The binder, the paired variable domains of an antibody, covers a patch of strands and neighbouring loops where charged side chains sit among exposed aromatic and aliphatic ones. The target is a putative beta-lactamase-inhibitor-like, PepSY-like domain-containing protein from Cellulophaga. Every structure here is modelled, and the direction of each change in binding is a computational prediction that no measurement has confirmed. H: marks the binder's heavy chain and L: its light chain, and residues are numbered sequentially along each chain.

Target sequence: MLYAAIESKQDLPGKKILESFEIKFPEALYATWTLKNNTIWEASFLWEKKEHTALFSSGGQWIETHSYLPLGTVPMVVQKKFNKDYPRNQVKHIFILRKPEGVFYEFLIRLGNKQYKVRYNSNGEMKEQLFV

Starting design: VH: EVQLVESGGGLVQPGGSLRLSCAASGFDFYDSIIHWVRQAPGKGLEWVASIILKRGVTSYADSVKGRFTISADTSKNTAYLQMNSLRAEDTAVYYCARYPLDFYSDKPGAIDYWGQGTLVTVSS VL: DIQMTQSPSSLSASVGDRVTITCRASQSIRNYLAWYQQKPGKAPKLLIYSATSLESGVPSRFSGSRSGTDFTLTISSLQPEDFATYYCQQDKRLPITFGQGTKVEIK

Here is the predicted structure of the unmutated complex.
């Protein structure tokens, strides 16, 4: 059962962060905030008709945006490399991760009874593999 | 096939309470926003409340804020609208409606399905 | 709040006529505009989303267009099943708001 009274009593980041968020994601809807790691604020919100999460530093700098990636929009070079690296897997979700240094693609996969998150840059180079 | 079935409407006195249900089937309930939208007799459509099921986020129209509570039971694929301190101006047909968030389909970024509605009459 | 102003509030037309319904937003809503059809005693049905995109299963005689904050729903050749009330709706900002409706009646 889901229960929330989010619009009335939500902890919010400071003005610098809120202003940075409004500039980066104008007219986002349903925004909620969570403090992560004592210094990083995470927003969850609807923007451009899609769900996103975004991280901001305490000083108001945008760190990253994480979103579901629609099927069929993964660059071919990334898709081919992923298929070679994980030929017999069940892909549960694909995400796009946008950072100041570039764009990354994350596959949430099941292999046996374990879940992995694997990250590629736009050139098809694997940058990270984590058990989840 | 997508279905949304409202129930729980009826006649209630001013100041009374009523709980509406919206039973959902045929789609991923978690990957949705559920809205309640009402229509007073002979009038247009008025948004009442929303819940984003995956995050539990709710929003309300000013006219119902503090009196109405939207909620859901995901084990039953059912959304609810608890209506308290009812007034004559709350008399309407209440619709539940879906905005799909499923990023892996060609579903529109819009409210794309409405239930048939349930009538709430607030009268002495 | 974004007000959606529809015109006309009603119109009479014959089968085969071209029908145009206009909706104006009180501020920019970009393409965050949908059109709905509602028949008496029935729930609204989505016709057009994102201002110009035709919903699956909706006849091609329906179309939507945008010029700035002015939006138009057009029925190119009115059919007997098209006599209904039509609403525009924005979801750029909360609260979600609807136009007051346009009733299309048989002449």
């Amino acid at each position: 059962m889901l229960y929330a009274a989010i619009e009335s009593k939500q902890d919010l980041p400071g003005k610098k962060i809120l202003e940075s968020f409004e500039i980066k994601f104008p007219e986002a809807l349903y925004a909620t905030w969570t403090l992560k790691n004592n210094t990083i604020w995470e927003a969850s919100f609807l923007w451009e008709k899609k769900e996103h999460t975004a991280l901001f530093s305490s000083g108001g700098q945008w760190i990253e945006t994480h979103s579901y990636l629609p099927l069929g929009t993964v660059p071919m070079v990334v898709q081919k490399k992923f298929n070679k690296d994980y030929p017999r897997n069940q892909v549960k979700h694909i995400f796009i991760l946008r950072k100041p240094e570039g764009v990354f693609y994350e596959f949430l996969i099941r292999l046996g009874n374990k879940q992995y998150k694997v990250r590629y840059n736009s050139n098809g180079e694997m940058k990270e593999q984590l058990f989840v | 096939e997508v279905q949304l079935v409202e129930s729980g409407g009826g006649l209630v006195q001013p100041g009374g309470s009523l709980r509406l249900s919206c039973a959902a089937s045929g789609f991923d309930f978690y990957d949705s926003i559920i809205h309640w939208v009402r229509q007073a007799p002979g009038k247009g459509l008025e948004w009442v409340a929303s819940i984003i099921l995956k995050r539990g986020v709710t929003s309300y129209a000013d006219s119902v804020k503090g009196r109405f509570t939207i909620s859901a039971d995901t084990s039953k694929n059912t959304a609810y609208l608890q209506m308290n301190s009812l007034r004559a101006e709350d008399t309407a047909v209440y619709y539940c409606a879906r905005y799909p968030l499923d990023f892996y389909s060609d579903k529109p970024g819009a409210i794309d399905y409405w239930g048939q509605g349930t009538l709430v009459t607030v009268s002495s | 709040d974004i007000q959606m102003t529809q015109s006309p509030s009603s119109l009479s037309a014959s089968v085969g006529d071209r029908v145009t319904i206009t909706c104006r937003a009180s501020q920019s809503i970009r393409n965050y505009l949908a059109w709905y059809q509602q028949k008496p005693g029935k729930a609204p049905k989505l016709l057009i989303y994102s201002a110009t995109s035709l919903e699956s299963g909706v006849p091609s005689r329906f179309s939507g267009s945008r010029s700035g904050t002015d939006f138009t729903l057009t029925i190119s050749s009115l059919q007997p099943e098209d006599f209904a009330t039509y609403y525009c709706q924005q979801d750029k900002r909360l609260p979600i708001t609807f136009g007051q409706g346009t009733k299309v009646e048989i002449k």

In the starting model, the second heavy-chain loop surrounds target Tyr30, and H:Arg55 reaches target Thr32, Ser44 and Glu51. The third heavy-chain loop lies along target Lys49, Lys50, Tyr68, Leu71 and His93. The light chain pairs its basic residues with target Glu27 and Glu48. This design is the first reference.

The first design carries H:Ser50→Gln, in the second heavy-chain loop, where the small serine rests against target Tyr30. The swap is predicted to diminish binding by a large margin, and the reference stands. The model no longer settles on a clear placement, so there are no new contacts to read. Glutamine is much larger than serine, and crowding beside Tyr30 is a likely cause.

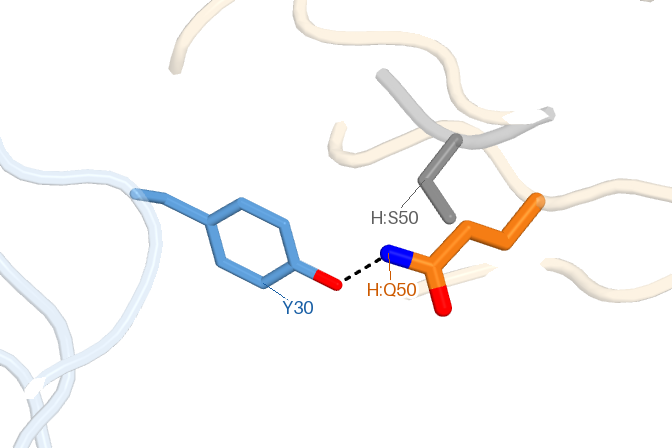
Close-up of H:Ser50→Gln with target Tyr30; the old side chain is gray, the new one orange and the target blue. Dashes in these pictures mark polar contacts in a single prediction; some don't hold up in repeat predictions, and the text doesn't count them.

Next comes L:Leu94→Phe, in the third light-chain loop, where leucine also sits against target Tyr30. By the score this design is far inferior to the reference, which is kept. Again no dependable placement emerges. The bulkier phenylalanine probably fits poorly in the space leucine fills.

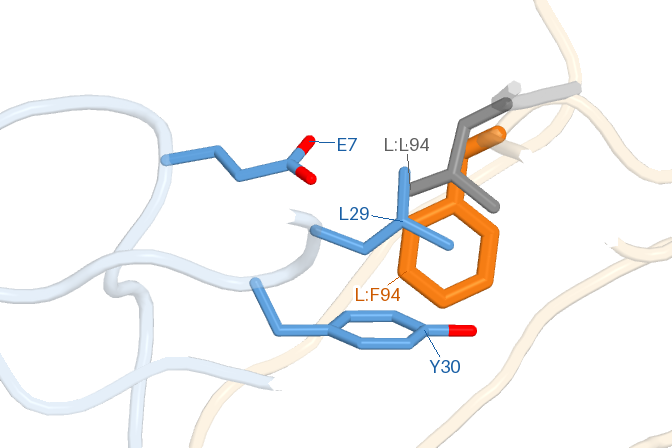
Close-up of L:Leu94→Phe, overlaid on the earlier pose, with target Glu7, Leu29 and Tyr30.

The following design combines L:Arg30→His/L:Asp91→Leu. L:Arg30 forms a salt bridge with target Glu48, while L:Asp91 only grazes target Leu29. Together the swaps are predicted to be strongly deleterious, and the reference is unchanged. The variant has no reliable pose. Weakening the positive charge opposite Glu48 may contribute, but the two swaps cannot be separated.

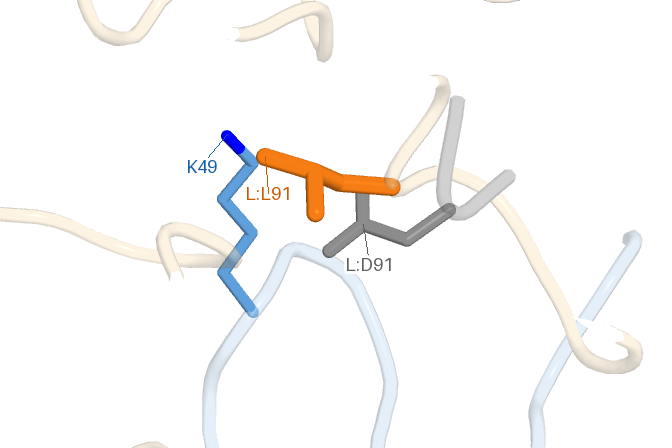
Close-up of L:Asp91→Leu, overlaid on the earlier pose, with target Lys49.

H:Phe103→Tyr is a single swap in the third heavy-chain loop, where phenylalanine packs against target Lys50, Glu51 and Tyr68. The design is predicted to bind better and becomes the reference. Tyrosine keeps only the Tyr68 packing, so the contact list does not explain the gain. A plausible reason is that its hydroxyl suits these polar, charged surroundings better than a bare ring.

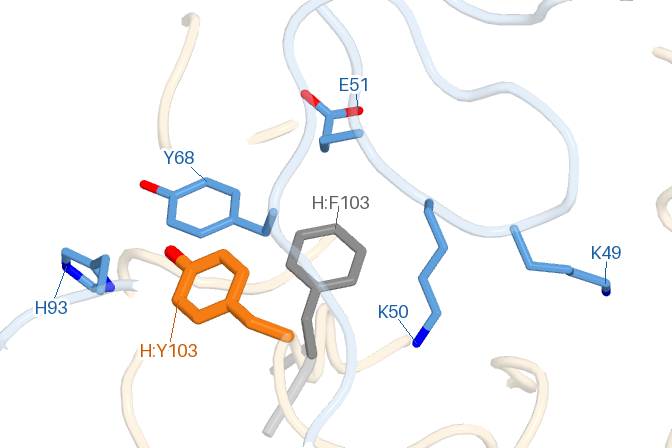
Close-up of H:Phe103→Tyr with target Lys49, Lys50, Glu51, Tyr68 and His93.

The next pair is H:Gly56→Tyr/H:Tyr104→Glu. H:Gly56 has no steady contact with the target, whereas H:Tyr104 packs on target Leu71 and hydrogen-bonds to His93. The pair is predicted to strengthen binding and is carried forward. H:Tyr56 now packs on target Ile6. H:Glu104 keeps Leu71 but loses the His93 bond, while the H:Lys107 backbone bonds to target Lys50 and H:Pro108 packs on Lys49. An acidic side chain probably suits the basic surroundings of Lys92 and His93, though the credit cannot be divided.

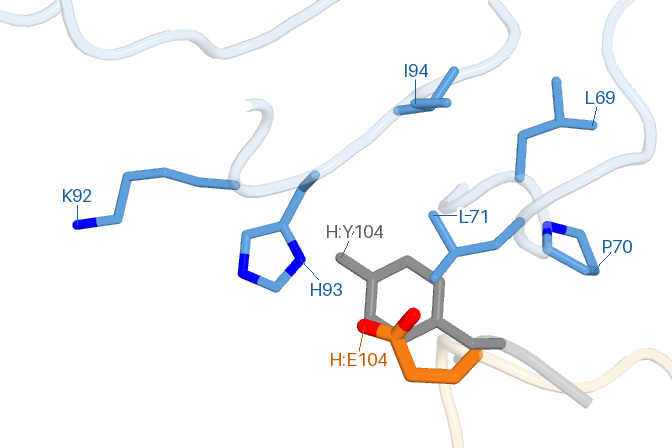
Close-up of H:Tyr104→Glu with target Leu69, Pro70, Leu71, Lys92, His93 and Ile94.

H:Arg55→Leu/H:Tyr56→Asp changes two neighbours. The side chain of H:Arg55 hydrogen-bonds to target Thr32 and to the backbone of Tyr30 and Ser44, and forms a salt bridge with Glu51; H:Tyr56 packs on Ile6. The design is predicted to bind much worse, so the reference remains. No trustworthy pose is found. Leucine can supply neither the charge nor the hydrogen bonds of arginine, which likely matters, although H:Asp56 could share the blame.

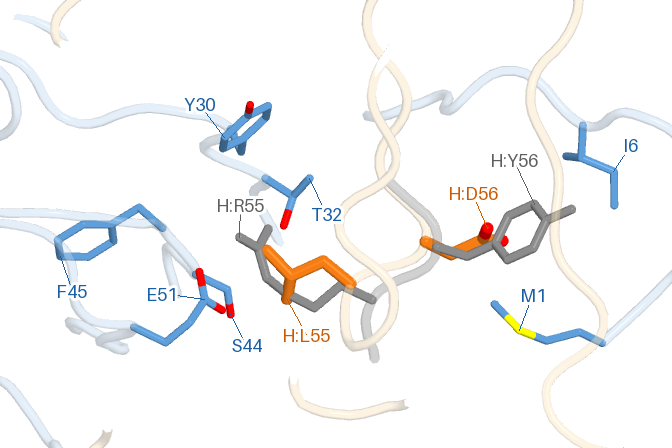
Close-up of H:Arg55→Leu/H:Tyr56→Asp, overlaid on the earlier pose, with target Met1, Ile6, Tyr30, Thr32, Ser44, Phe45 and Glu51.

In H:Tyr103→Leu/H:Pro108→Gln, the tyrosine packs on target Tyr68 and the proline on Lys49. The combination is inferior by the score, and the reference is retained. H:Leu103 makes only slight contact with target Pro70, H:Gln108 still packs on Lys49, and the H:Asp102 backbone loses its bond to Lys50. Loss of the aromatic ring beside Tyr68 is the likeliest reason, but the pair was not split.

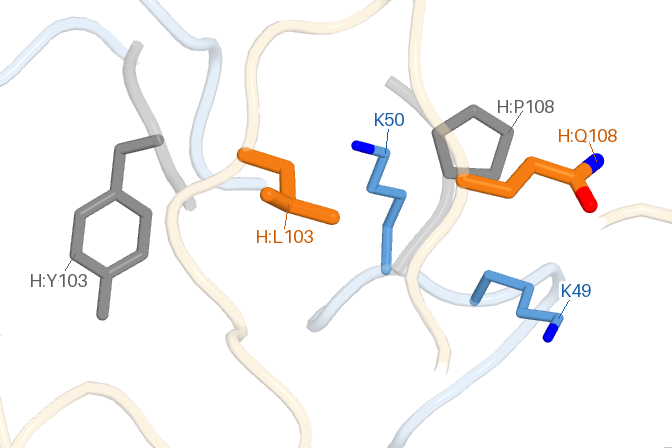
Close-up of H:Tyr103→Leu/H:Pro108→Gln, with the old binder laid onto the new pose and target Lys49 and Lys50 drawn.

H:Tyr103→Arg/L:Asp91→Glu returns to the tyrosine that packs on target Tyr68 and pairs it with L:Asp91, which in the reference forms a salt bridge with Lys49. This design is predicted to weaken binding and is set aside. H:Arg103 packs on and hydrogen-bonds to Tyr68, and L:Glu91 keeps its salt bridge. L:Ser50 gains a bond to Lys49, but H:Arg55 loses its salt bridge with Glu51 and the H:Asp102 backbone its bond to Lys50. Arginine, like leucine, lacks the aromatic ring, which may be the shared weakness at H:103.

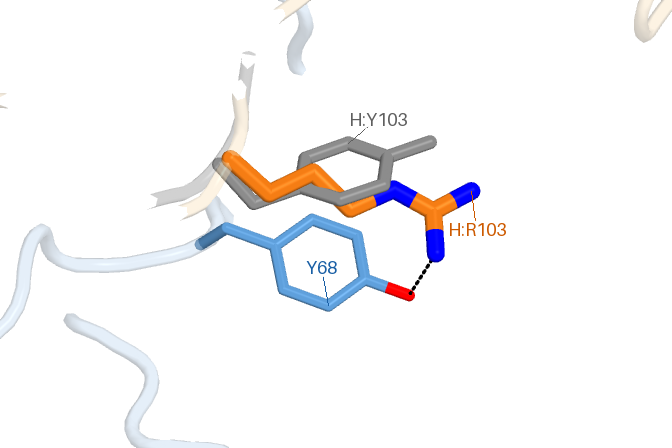
Close-up of H:Tyr103→Arg with target Tyr68.

The next design is H:Arg55→His/L:Lys92→Met. H:Arg55 holds its contacts with target Tyr30, Thr32, Ser44 and Glu51, and L:Lys92 packs on and forms a salt bridge with Glu27. The pair is predicted to be severely deleterious; the reference does not change. The model gives no convincing pose. Both swaps reduce positive charge opposite acidic target residues, a likely cause that cannot be assigned to either one.

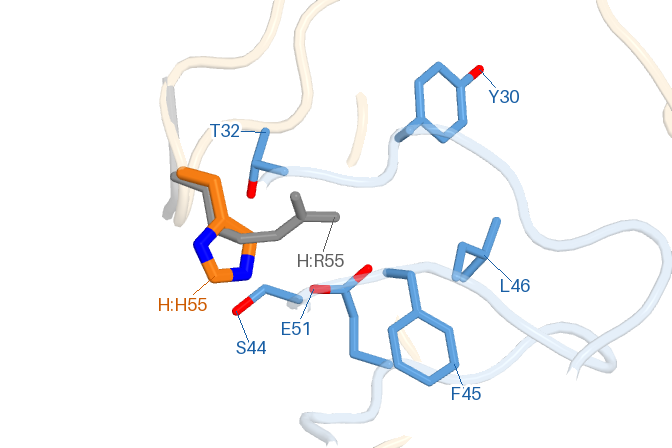
Close-up of H:Arg55→His, overlaid on the earlier pose, with target Tyr30, Thr32, Ser44, Phe45, Leu46 and Glu51.

L:Asp91→Leu/L:Ile96→Ser alters two positions in the third light-chain loop. L:Asp91 forms a salt bridge with target Lys49, and L:Ile96 lies at the edge of Tyr30. A large drop in binding is predicted, leaving the reference in place. The complex has no well-defined placement. Leucine cannot pair with the charge on Lys49, which probably hurts, but the contribution of L:Ser96 is unknown.

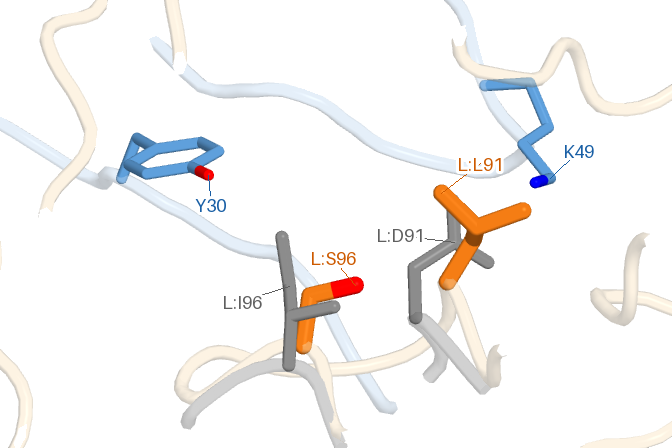
Close-up of L:Asp91→Leu/L:Ile96→Ser, overlaid on the earlier pose, with target Tyr30 and Lys49.

H:Ile52→Leu/H:Glu104→Asp makes two conservative changes. H:Ile52 packs on target Tyr30 and H:Glu104 on Leu71. The design is superior by the score and becomes the reference. H:Leu52 keeps the Tyr30 packing. H:Asp104 keeps Leu71, adds a backbone-to-backbone bond with it and hydrogen-bonds to His93. H:Ser50 gains a bond to Tyr30 and H:Tyr103 packs on Glu51, while bonds from H:Tyr99 and H:Lys107 disappear. The shorter acid may fit better beside His93, though H:Leu52 may also help.

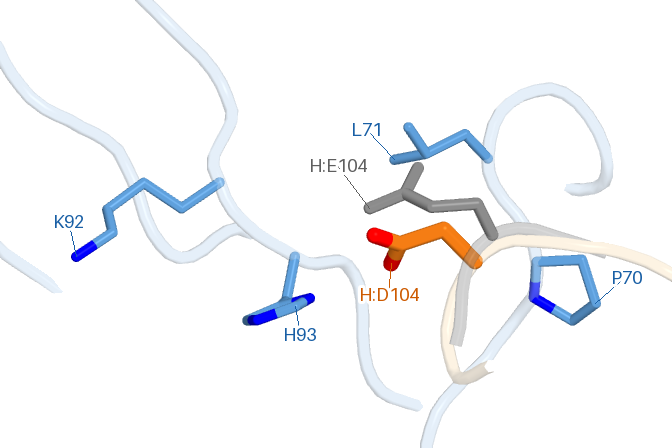
Close-up of H:Glu104→Asp with target Pro70, Leu71, Lys92 and His93.

H:Tyr99→Trp/H:Ser105→Gly stays in the third heavy-chain loop. H:Tyr99 lightly touches target Leu46 and Lys49, and the backbone of H:Ser105 bonds to Lys50. The pair is predicted to boost binding and is adopted as the reference. H:Trp99 packs firmly on Leu46 and Lys49, H:Asp102 gains a salt bridge with Lys50, and H:Gly105 makes only marginal contact. Some packing by H:Tyr103, H:Asp106 and H:Pro108 is lost. The larger aromatic surface of tryptophan is a likely source of the gain, but glycine's share is not isolated.

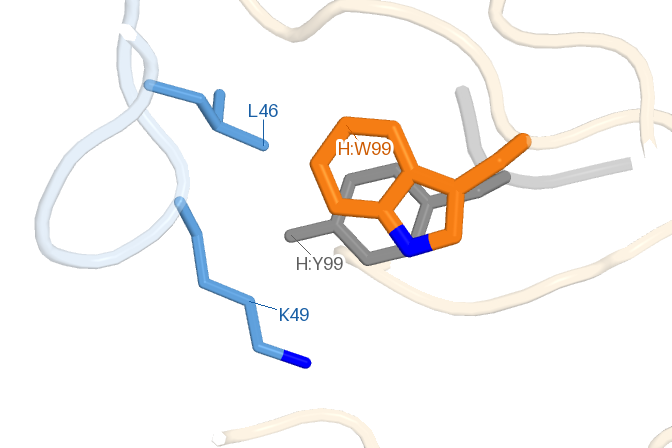
Close-up of H:Tyr99→Trp with target Leu46 and Lys49.

H:Ser59→Leu/H:Trp99→Asp follows. H:Ser59 sits at the margin of target Tyr30, and H:Trp99 packs on Leu46 and Lys49. The design is predicted to bind far worse, and the reference holds. H:Leu59 does pack on Tyr30, but H:Asp99 has no steady contact, and both the H:Ser50 bond to Tyr30 and the H:Asp102 salt bridge vanish. Small, polar aspartate cannot replace tryptophan's broad packing, the probable main loss, though H:Leu59 is not cleared.

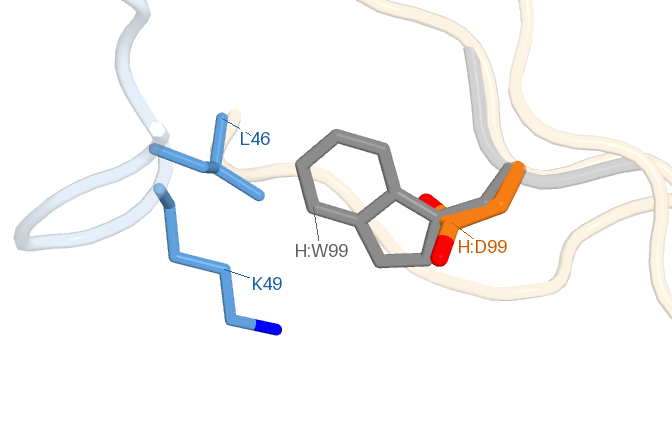
Close-up of H:Trp99→Asp with target Leu46 and Lys49.

H:Arg55→Gln/H:Val57→Leu affects the arginine that contacts target Tyr30, Thr32, Ser44 and Glu51, and the valine that packs on Tyr30 and Thr32. Binding is predicted to suffer greatly, and the reference is not replaced. No stable placement is modelled. Glutamine is polar but uncharged, so it cannot keep the salt bridge with Glu51; the effect of H:Leu57 remains unresolved.

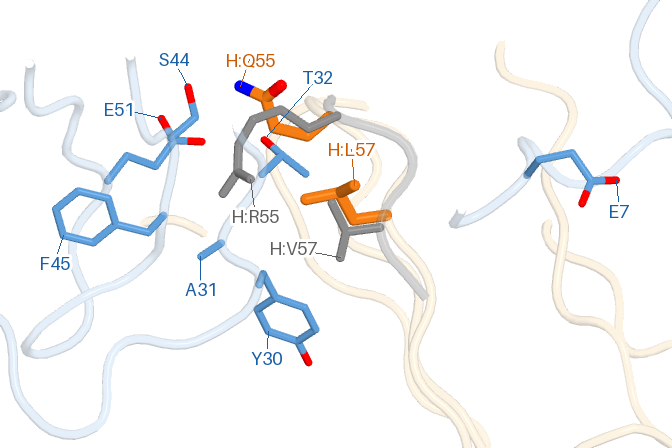
Close-up of H:Arg55→Gln/H:Val57→Leu with target Glu7, Tyr30, Ala31, Thr32, Ser44, Phe45 and Glu51.

The overall best is therefore the design that introduced H:Trp99 and H:Gly105, on top of H:Leu52, H:Tyr56, H:Tyr103 and H:Asp104. It is predicted to bind far better than the starting design, with a confident modelled interface.

Final design: VH: EVQLVESGGGLVQPGGSLRLSCAASGFDFYDSIIHWVRQAPGKGLEWVASILLKRYVTSYADSVKGRFTISADTSKNTAYLQMNSLRAEDTAVYYCARWPLDYDGDKPGAIDYWGQGTLVTVSS VL: DIQMTQSPSSLSASVGDRVTITCRASQSIRNYLAWYQQKPGKAPKLLIYSATSLESGVPSRFSGSRSGTDFTLTISSLQPEDFATYYCQQDKRLPITFGQGTKVEIK

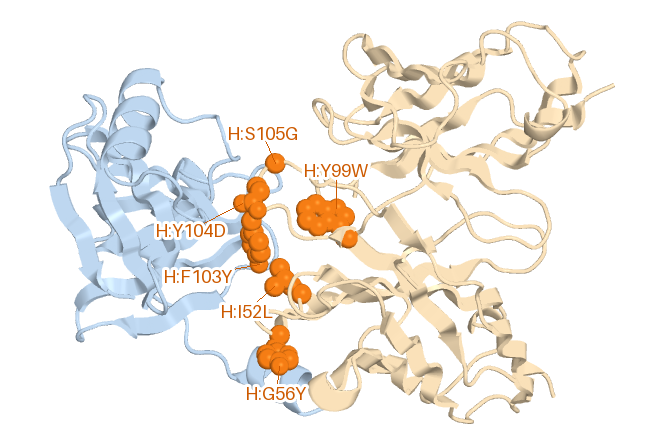
The whole final complex, with the target pale blue, the binder pale orange and the side chains that differ from the start as orange spheres.

For this target, the predictions favor a binder that matches charge at the edges and packs snugly between them. H:55 appears to need arginine: leucine, histidine and glutamine all fare far worse, though each came with a second swap. Around target Tyr30, serine at H:50 and leucine at L:94 are favored over larger replacements, both tested alone. At H:103, tyrosine beats phenylalanine in a direct test, and leucine and arginine fare worse in pairs. A broad aromatic at H:99 and a short acid at H:104 look favorable, but their gains came in combinations. On the light chain, the predictions favor keeping an acid at L:91 near target Lys49 and basic residues at L:30 and L:92 facing Glu48 and Glu27, again with evidence only from paired swaps. The changes to avoid are those that remove these charges, add bulk beside Tyr30 or strip the aromatic rings from the third heavy-chain loop at H:99 and H:103.